# A helical minibinder against a Flavobacteriaceae LRR protein

The target is an F-box/LRR-repeat protein 15/At3g58940/PEG3-like LRR domain-containing protein from Flavobacteriaceae, and the sequence may be just one domain of it. The site consists mostly of loops, mixing acidic and aromatic side chains, with short stretches of strand and helix alongside. All structures and binding effects here are computed, not measured, and may be mistaken.

Target sequence: MKFNKKEKRFWKTKFSFGLNNIPEEIEHLTFRDEYLTNEELCFITSRIKRIERLDLDSTSLDDDGIPCLLEMDYIGELRLVNLEITDKSIASLLKLPSLKLLHLGSTKVSCDGVLKLAGLPNLKELFASPEKIEKEKLDEFLKRSPDCELTINSKPYSKIDYGF

Starting binder, 63 residues: MEELLKYAQRFTEEKEYETFLEAVLKMIRKAKGEEKEQLVEVNREAYEMRQAKFGYNRLNQRQ

A model of the two together, with the target as the first chain:
């Protein structure tokens, strides 16, 4: 496929495998703590179609970048910790049915967003940090996704833990 | 900006780079214009220092 100058520089600066050797599938890719733009994410997702573990924690990505992920055929585990993303991204995330793990800690995703993510058919682990805890919505998530482990504010969430 | 890079150059623990890079990203979110561009360069250079000192890379392979 053809590369424009900006994309060529991205691939040559960030990776060593060369423009003709960009893998279609990789086991693990991380940009944690790196300034990575929404456009640069789209360079990645236009070429690498399968990633087992994608770590985008603490990057400069926001809601406008999440739709780039829809170009991929498979993402197993997706980390989006400490990003400027909100419930606006939930519709896009729901279009990634291969997700087994989704980490949304330290984002602006709410309990409403968490509940909607019960629509993900293969999700086994969900981490989130909603500012306001809404027990009824979290309980409904567990009802809809009984095989999904839910972690809220770094603590496992279960109906049994509400002993009051 | 050179003062921030001189500070990061002295780090001896990978955790120090992690904390520093997260702080710089928070600063980038608030910055505008030339200050933002300078902070983006600080992030890039400090990330490269981490890679060089500790072998950290984007494929999570260590040297």
């Amino acid at each position: 496929m053809k590369f424009n100058k900006k994309e060529k520089r991205f691939w040559k600066t960030k990776f060593s495998f060369g423009l003709n050797n960009i893998p279609e599938e990789i086991e693990h890719l991380t940009f944690r703590d790196e300034y990575l733009t929404n456009e640069e994410l789209c360079f990645i997702t236009s070429r690498i179609k399968r990633i087992e573990r994608l770590d985008l924690d603490s990057t400069s990505l926001d809601d406008d970048g999440i739709p780039c992920l829809l170009e991929m055929d498979y993402i197993g585990e997706l980390r989006l910790v400490n990003l400027e993303i909100t419930d606006k991204s939930i519709a896009s995330l729901l279009k990634l049915p291969s997700l087994k793990l989704l980490h949304l800690g330290s984002t602006k995703v709410s309990c409403d967003g968490v509940l909607k993510l019960a629509g993900l058919p293969n999700l086994k682990e969900l981490f989130a940090s909603p500012e306001k805890i809404e027990k009824e919505k979290l309980d409904e998530f567990l009802k809809r996704s009984p095989d999904c482990e839910l972690t809220i504010n770094s603590k496992p969430y279960s109906k049994i833990d509400y002993g009051f | 900006m050179e003062e921030l890079l001189k500070y990061a150059q002295r780090f001896t623990e990978e955790k120090e780079y992690e904390t520093f890079l997260e702080a710089v990203l928070k600063m980038i979110r608030k910055a505008k214009g030339e200050e933002k561009e300078q902070l983006v360069e600080v992030n890039r250079e400090a990330y490269e220092m981490r890679q060089a000192k500790f072998g950290y890379n984007r494929l999570n392979q260590r040297q």

The binder's helices 2 and 3 meet the target's Asp33–Glu34–Tyr35 loop, and its C-terminal tail runs past target Lys14, Phe15 and Thr30. Each variant is compared with the parent sequence, the best design up to that point.

## The tail and the acidic loop

Y47F/R58P likely makes the binder much looser than the parent sequence. The variant has no reliable docked position, so only the old contacts can guide us. Binder Tyr47 rests on target Glu34, while Arg58 forms a salt bridge with that glutamate and a main-chain hydrogen bond with target Thr30. Proline has neither the charge nor a backbone NH, and phenylalanine lacks the hydroxyl. Either substitution could matter.

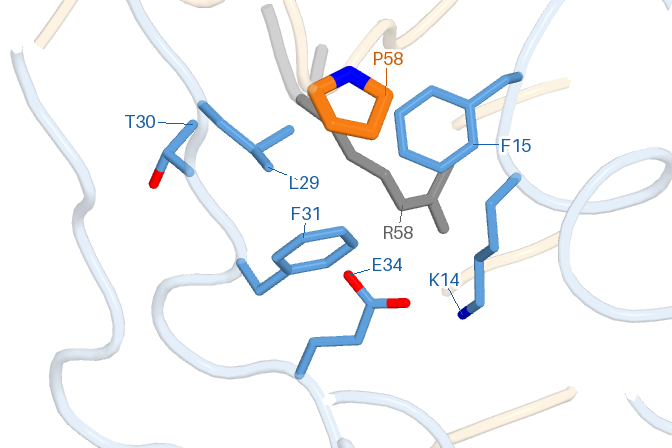
R58P near target Lys14, Phe15, Thr30 and Glu34, with the old side chain gray, the new one orange and target residues blue. Throughout, dashed lines are the polar contacts of just the one model drawn; some don't hold up in repeat predictions, and the text doesn't count them.

For R44K/R50S, the prediction is far weaker binding, again without a dependable placement. Binder Arg44 has no persistent partner in the parent, but Arg50 pairs with target Asp33. Serine is too short and uncharged to replace that salt bridge, making it the likelier culprit.

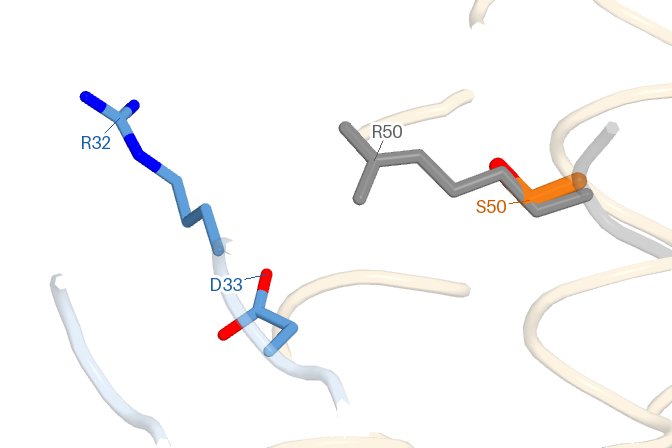
R50S beside target Arg32 and Asp33.

Under E22R/E41A, predicted binding is better. Binder Glu22 puts a negative charge near target Asp33, and arginine turns that repulsion into a salt bridge. Position 41 stays off the target, though its neighbor Arg44 now pairs with target Glu40. Binder Arg29 loses a hydrogen bond to the target's Thr59 backbone. The charge reversal is the natural explanation for the gain, but it is not tested alone. Both substitutions enter the parent sequence.

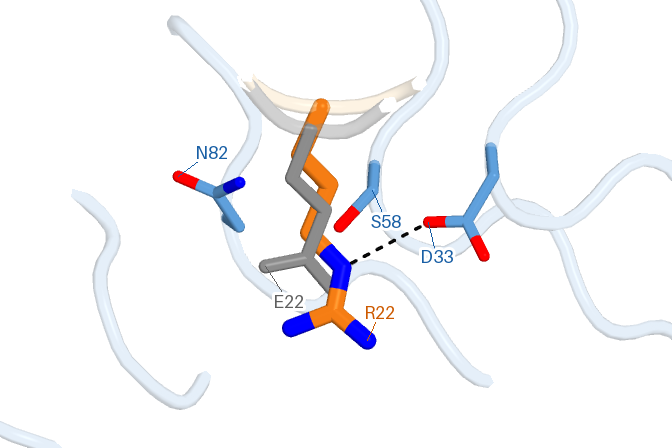
E22R with target Asp33, Ser58 and Asn82.

The R44Y variant is predicted to be a weaker binder than this new parent. Tyrosine lies against target Thr13 and removes a positive charge from near target Lys14, but it gives up the salt bridge to Glu40. That pairing seems worth more than the aromatic contact.

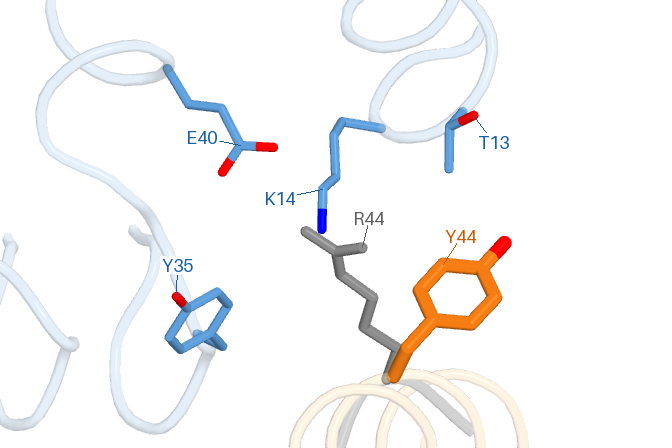
R44Y among target Thr13, Lys14, Tyr35 and Glu40.

## Helix 2 and its neighboring contacts

The computed affinity of L25I/L59P comes out far behind the parent's. Binder Leu25 spans target Asp33, Glu34 and Tyr35, whereas isoleucine reaches only Tyr35. In the tail, Leu59 sits against target Phe17, but proline merely grazes that area. The binder also loses Arg58's main-chain bond to target Thr30 and Arg29's salt bridge to target Glu84, suggesting a disturbance at both ends of the interface.

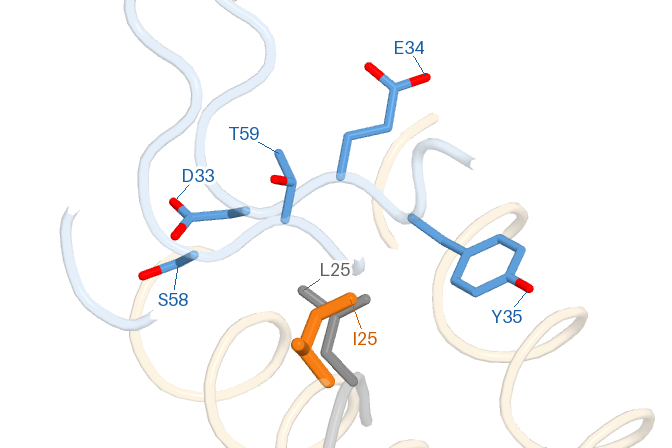
L25I facing target Asp33, Glu34 and Tyr35.

R22A/L25E probably loosens binding greatly, and the model cannot place the binder with any certainty. Alanine removes the salt bridge to target Asp33, while glutamate puts a carboxylate where leucine lay against target Asp33 and Glu34. Both plausibly worsen the charge match.

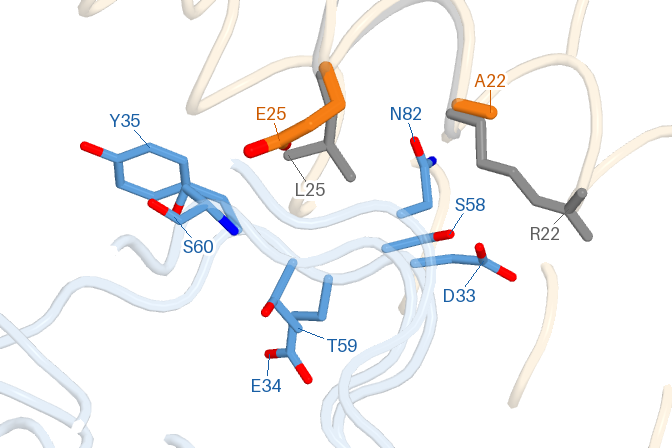
L25E and R22A, laid onto the earlier design's pose, near target Asp33, Glu34 and Tyr35.

The forecast for L21H/R29Y is also a much looser binder, with no settled binding mode. In the parent, Leu21 touches target Asp33, and Arg29 both hydrogen-bonds to the target's Asn82 backbone and pairs with Glu84. Tyrosine cannot supply that charge, though the polar histidine at 21 may share the blame.

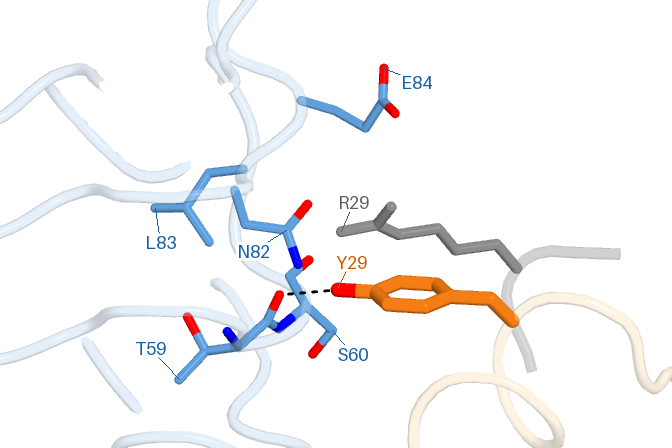
R29Y near target Thr59, Asn82 and Glu84.

## Around target Glu34 and Tyr35

With R22K/R58E, modelled binding is far worse. Lysine keeps the salt bridge to target Asp33, and binder Glu58 keeps the main-chain bond to target Thr30. But the glutamate loses the contact with target Phe15 and the hydrogen bond to the Lys14 backbone, and it brings a negative charge close to Glu34. Repulsion in place of a salt bridge is the likeliest cause.

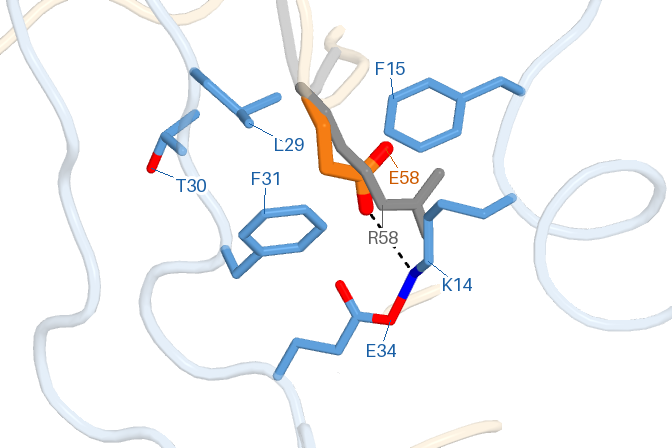
R58E among target Lys14, Phe15, Thr30 and Glu34.

The R22S/N43Y variant is expected to bind much more weakly than the parent. Ser22 no longer reaches target Asp33. Binder Asn43 hydrogen-bonds to the backbone of target Asp33 and Tyr35, and the bulkier tyrosine keeps only the Tyr35 bond. The whole binder shifts, and its Arg29 lets go of target Glu84. Lost charge, added bulk or both could drive the move.

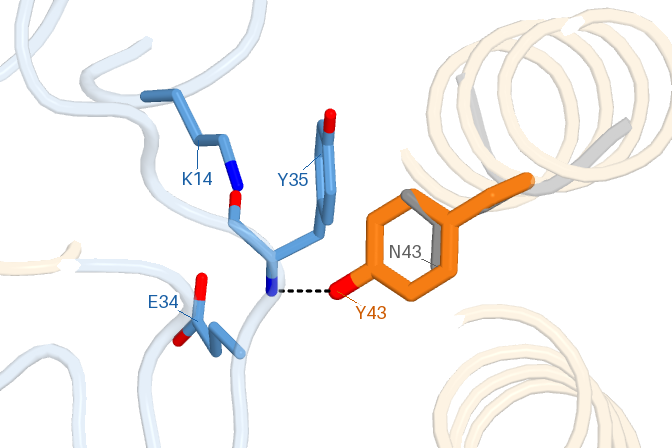
N43Y near target Lys14, Glu34 and Tyr35, with the old binder laid onto the new pose.

In predicted affinity, L25H/N43D falls well short of the parent. His25 makes plenty of contact, including a hydrogen bond to the target's Ser58 backbone. Asp43, however, loses asparagine's backbone hydrogen bonds, as one might expect of a carboxylate with no hydrogen to donate, and only brushes target Lys14 and Tyr35. Binder Arg29 again loses target Glu84. The histidine's new contacts evidently do not make up for these losses.

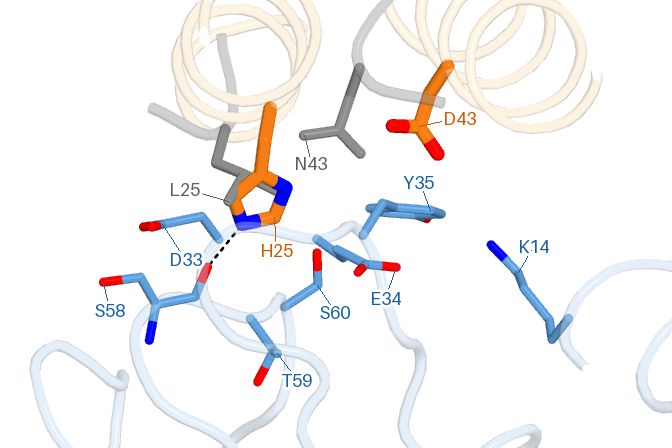
L25H and N43D around target Asp33, Glu34, Tyr35 and Ser58.

## Helix 3 and the edges of the site

A46V likely makes the binder tighter than the parent sequence. Neither alanine nor valine holds a contact with the target, so direct contacts do not explain it. One helical turn away, binder Arg50 gains a hydrogen bond to the target's Arg32 backbone, and perhaps valine subtly adjusts how helix 3 sits. A46V is carried forward.

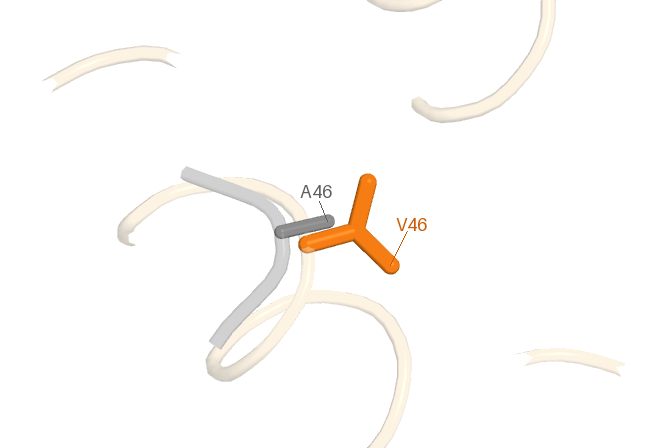
A46V, with no target residue close enough to be drawn.

For I28L/R29M, the calculation points to a much looser complex. Leucine still touches target Tyr35, as isoleucine does. Methionine settles against target Ser60, abandoning arginine's hydrogen bond to the Asn82 backbone and its salt bridge with Glu84. Losing those polar links is the more likely cause, although a shape effect at 28 cannot be excluded.

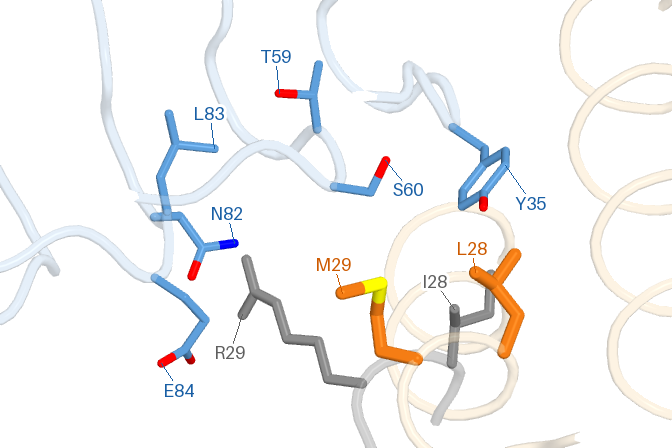
R29M and I28L near target Tyr35, Ser60, Asn82 and Glu84.

## The tail along the target's strand

Under R58P/L59Q, predicted binding is far worse. Pro58 retains none of arginine's contacts with target Lys14, Phe15, Thr30, Phe31 and Glu34. Gln59 leaves target Phe17 and just skims Leu29. The tail appears to come away once it lacks both a backbone donor and a hydrophobic side chain.

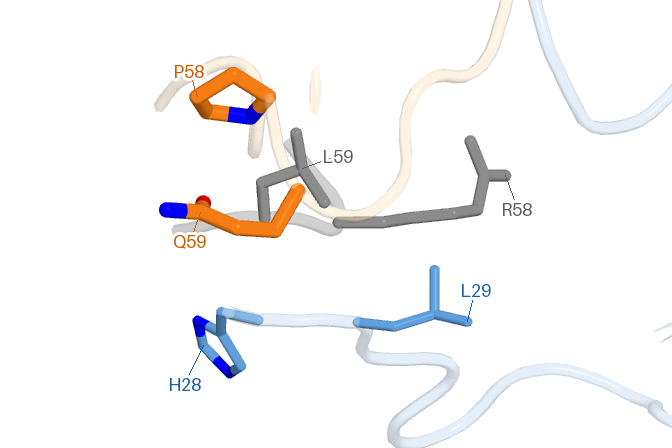
R58P and L59Q near target His28 and Leu29, with the old binder laid onto the new pose.

The N43H/R58H variant is predicted to be a stronger binder than the parent. His43 gives up asparagine's backbone hydrogen bonds but lies against both target Glu34 and Tyr35. His58 preserves the hydrogen bonds to the target's Lys14 and Thr30 backbone and the packing against Phe15 and Phe31. It trades the Glu34 salt bridge for a hydrogen bond and, being mostly neutral, probably eases the repulsion from Lys14. Binder Arg29 also adds hydrogen bonds to target Thr59 and Asn82. The credit cannot be divided between the histidines, and both join the parent sequence.

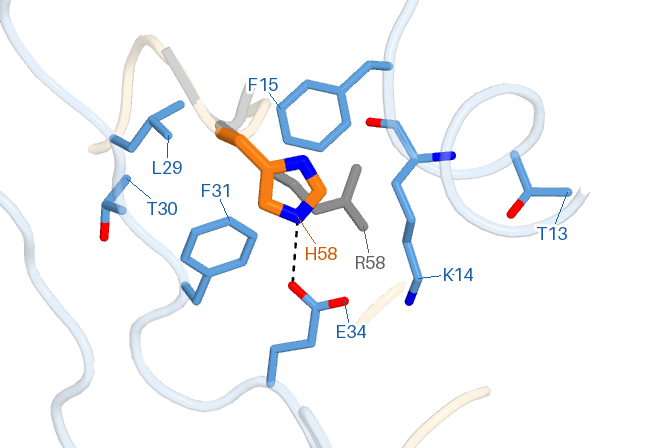
R58H among target Lys14, Phe15, Thr30, Phe31 and Glu34.

The modelled affinity of V40I/Q61K comes out about even with the parent's. Isoleucine touches target Tyr35 just as valine does. Lys61 moves from target Thr30 to His28 and forms a salt bridge with Asp55, but also approaches the positive Arg32, so the effects may cancel. Neither substitution is kept.

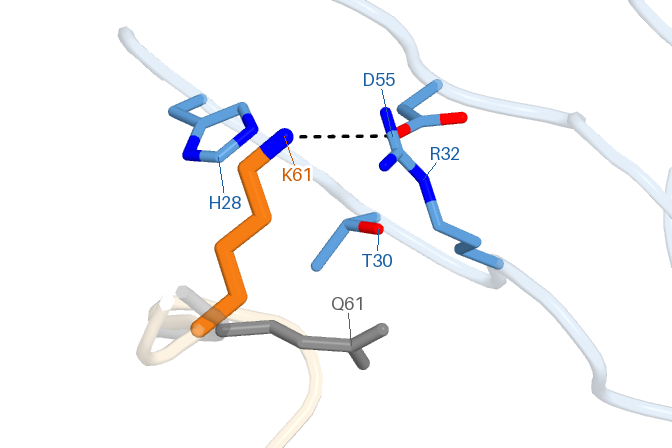
Q61K with target His28, Thr30, Arg32 and Asp55.

## The flanks of target Tyr35

I28Y/Y47K likely leaves the binder far looser, and no trustworthy docking emerges. In the parent, Ile28 meets target Tyr35, while Tyr47 covers target Asp33 and Glu34 and hydrogen-bonds to the latter. Lysine suits those acids in charge but lacks the ring, and tyrosine at 28 may be too large.

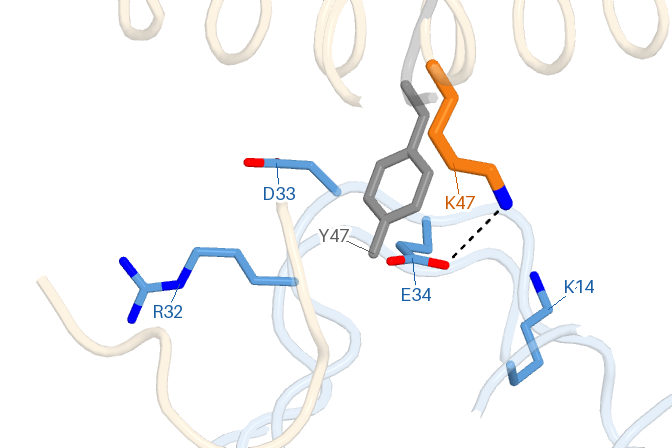
Y47K near target Arg32, Asp33 and Glu34.

L25F/Q63F is likewise forecast to bind much less tightly. Binder Leu25 now touches only target Ser58, and phenylalanine spreads onto Tyr35, Thr59 and Ser60. Yet binder Leu21 loses target Asp33, and Arg29 loses its bond to the Thr59 backbone, as if the ring were displacing helix 2. Phe63 also forfeits glutamine's hydrogen bond to target Arg32.

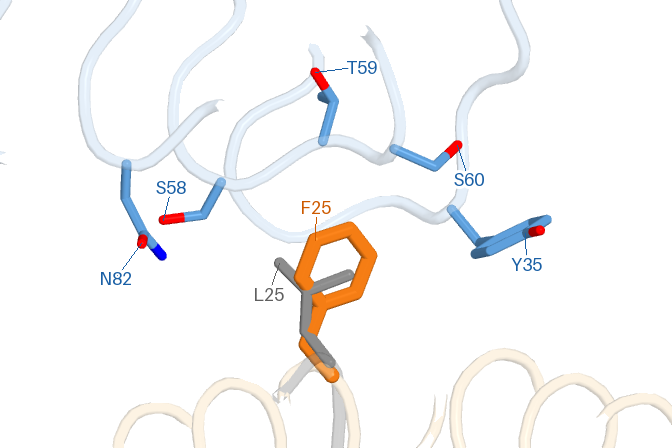
L25F against target Tyr35, Ser58, Thr59 and Ser60.

With I28Y alone, computed binding is far worse. The tyrosine still meets target Tyr35, and binder Leu25 and His43 even gain contacts, so the contacts do not explain the drop. The larger ring may fit poorly between binder and target. This substitution could by itself account for much of the I28Y/Y47K result, leaving the effect of Lys47 unresolved.

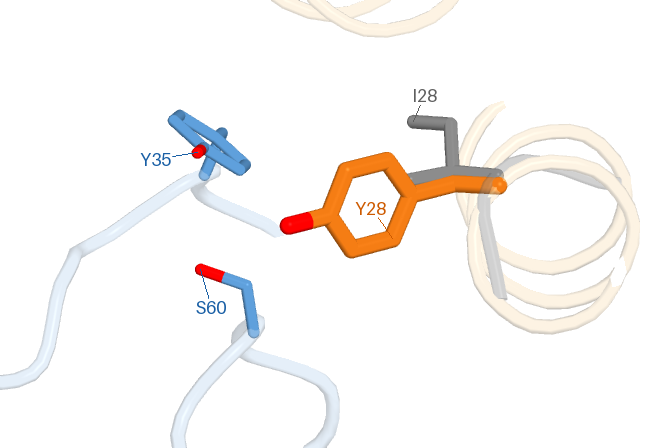
I28Y beside target Tyr35 and Ser60.

## The assembled interface

The best design carries E22R/E41A/N43H/A46V/R58H. It is predicted to bind far better than the starting binder, with a confidently modelled interface.

Final sequence: MEELLKYAQRFTEEKEYETFLRAVLKMIRKAKGEEKEQLVAVHREVYEMRQAKFGYNHLNQRQ

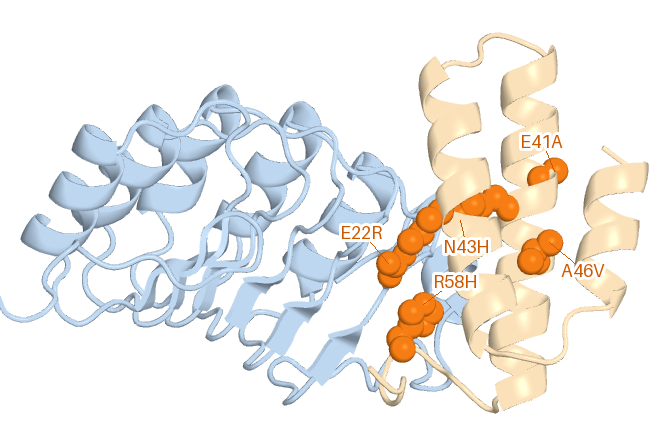
The final complex, with the target pale blue, the binder pale orange and the side chains that differ from the start as orange spheres.

The predictions favor positive side chains facing the target's acids: binder Arg22 and Arg50 at Asp33, and Arg29 at Glu84 and the nearby backbone. Binder Arg44 is preferred to tyrosine, although it ends up against target Tyr35 instead of Glu40. Around Tyr35, the models favor moderately sized aliphatic residues at binder positions 28 and 40, with histidine at 43 and leucine nearby at 25. Binder Tyr47 covers target Glu34, and valine helps at 46, apparently indirectly.

In the tail, the predictions favor a residue at 58 that keeps the main-chain bond to target Thr30 and can donate a hydrogen bond to Glu34, as histidine does, followed by a hydrophobic residue at 59 for target Phe17.

They disfavor acids at binder positions 22, 25, 43 and 58, proline at 58 or 59, loss of the charge at 29 or 50, and large aromatic rings at 25, 28 or 43. Most of these lessons rest on paired substitutions, and only R44Y, A46V and I28Y are seen in isolation.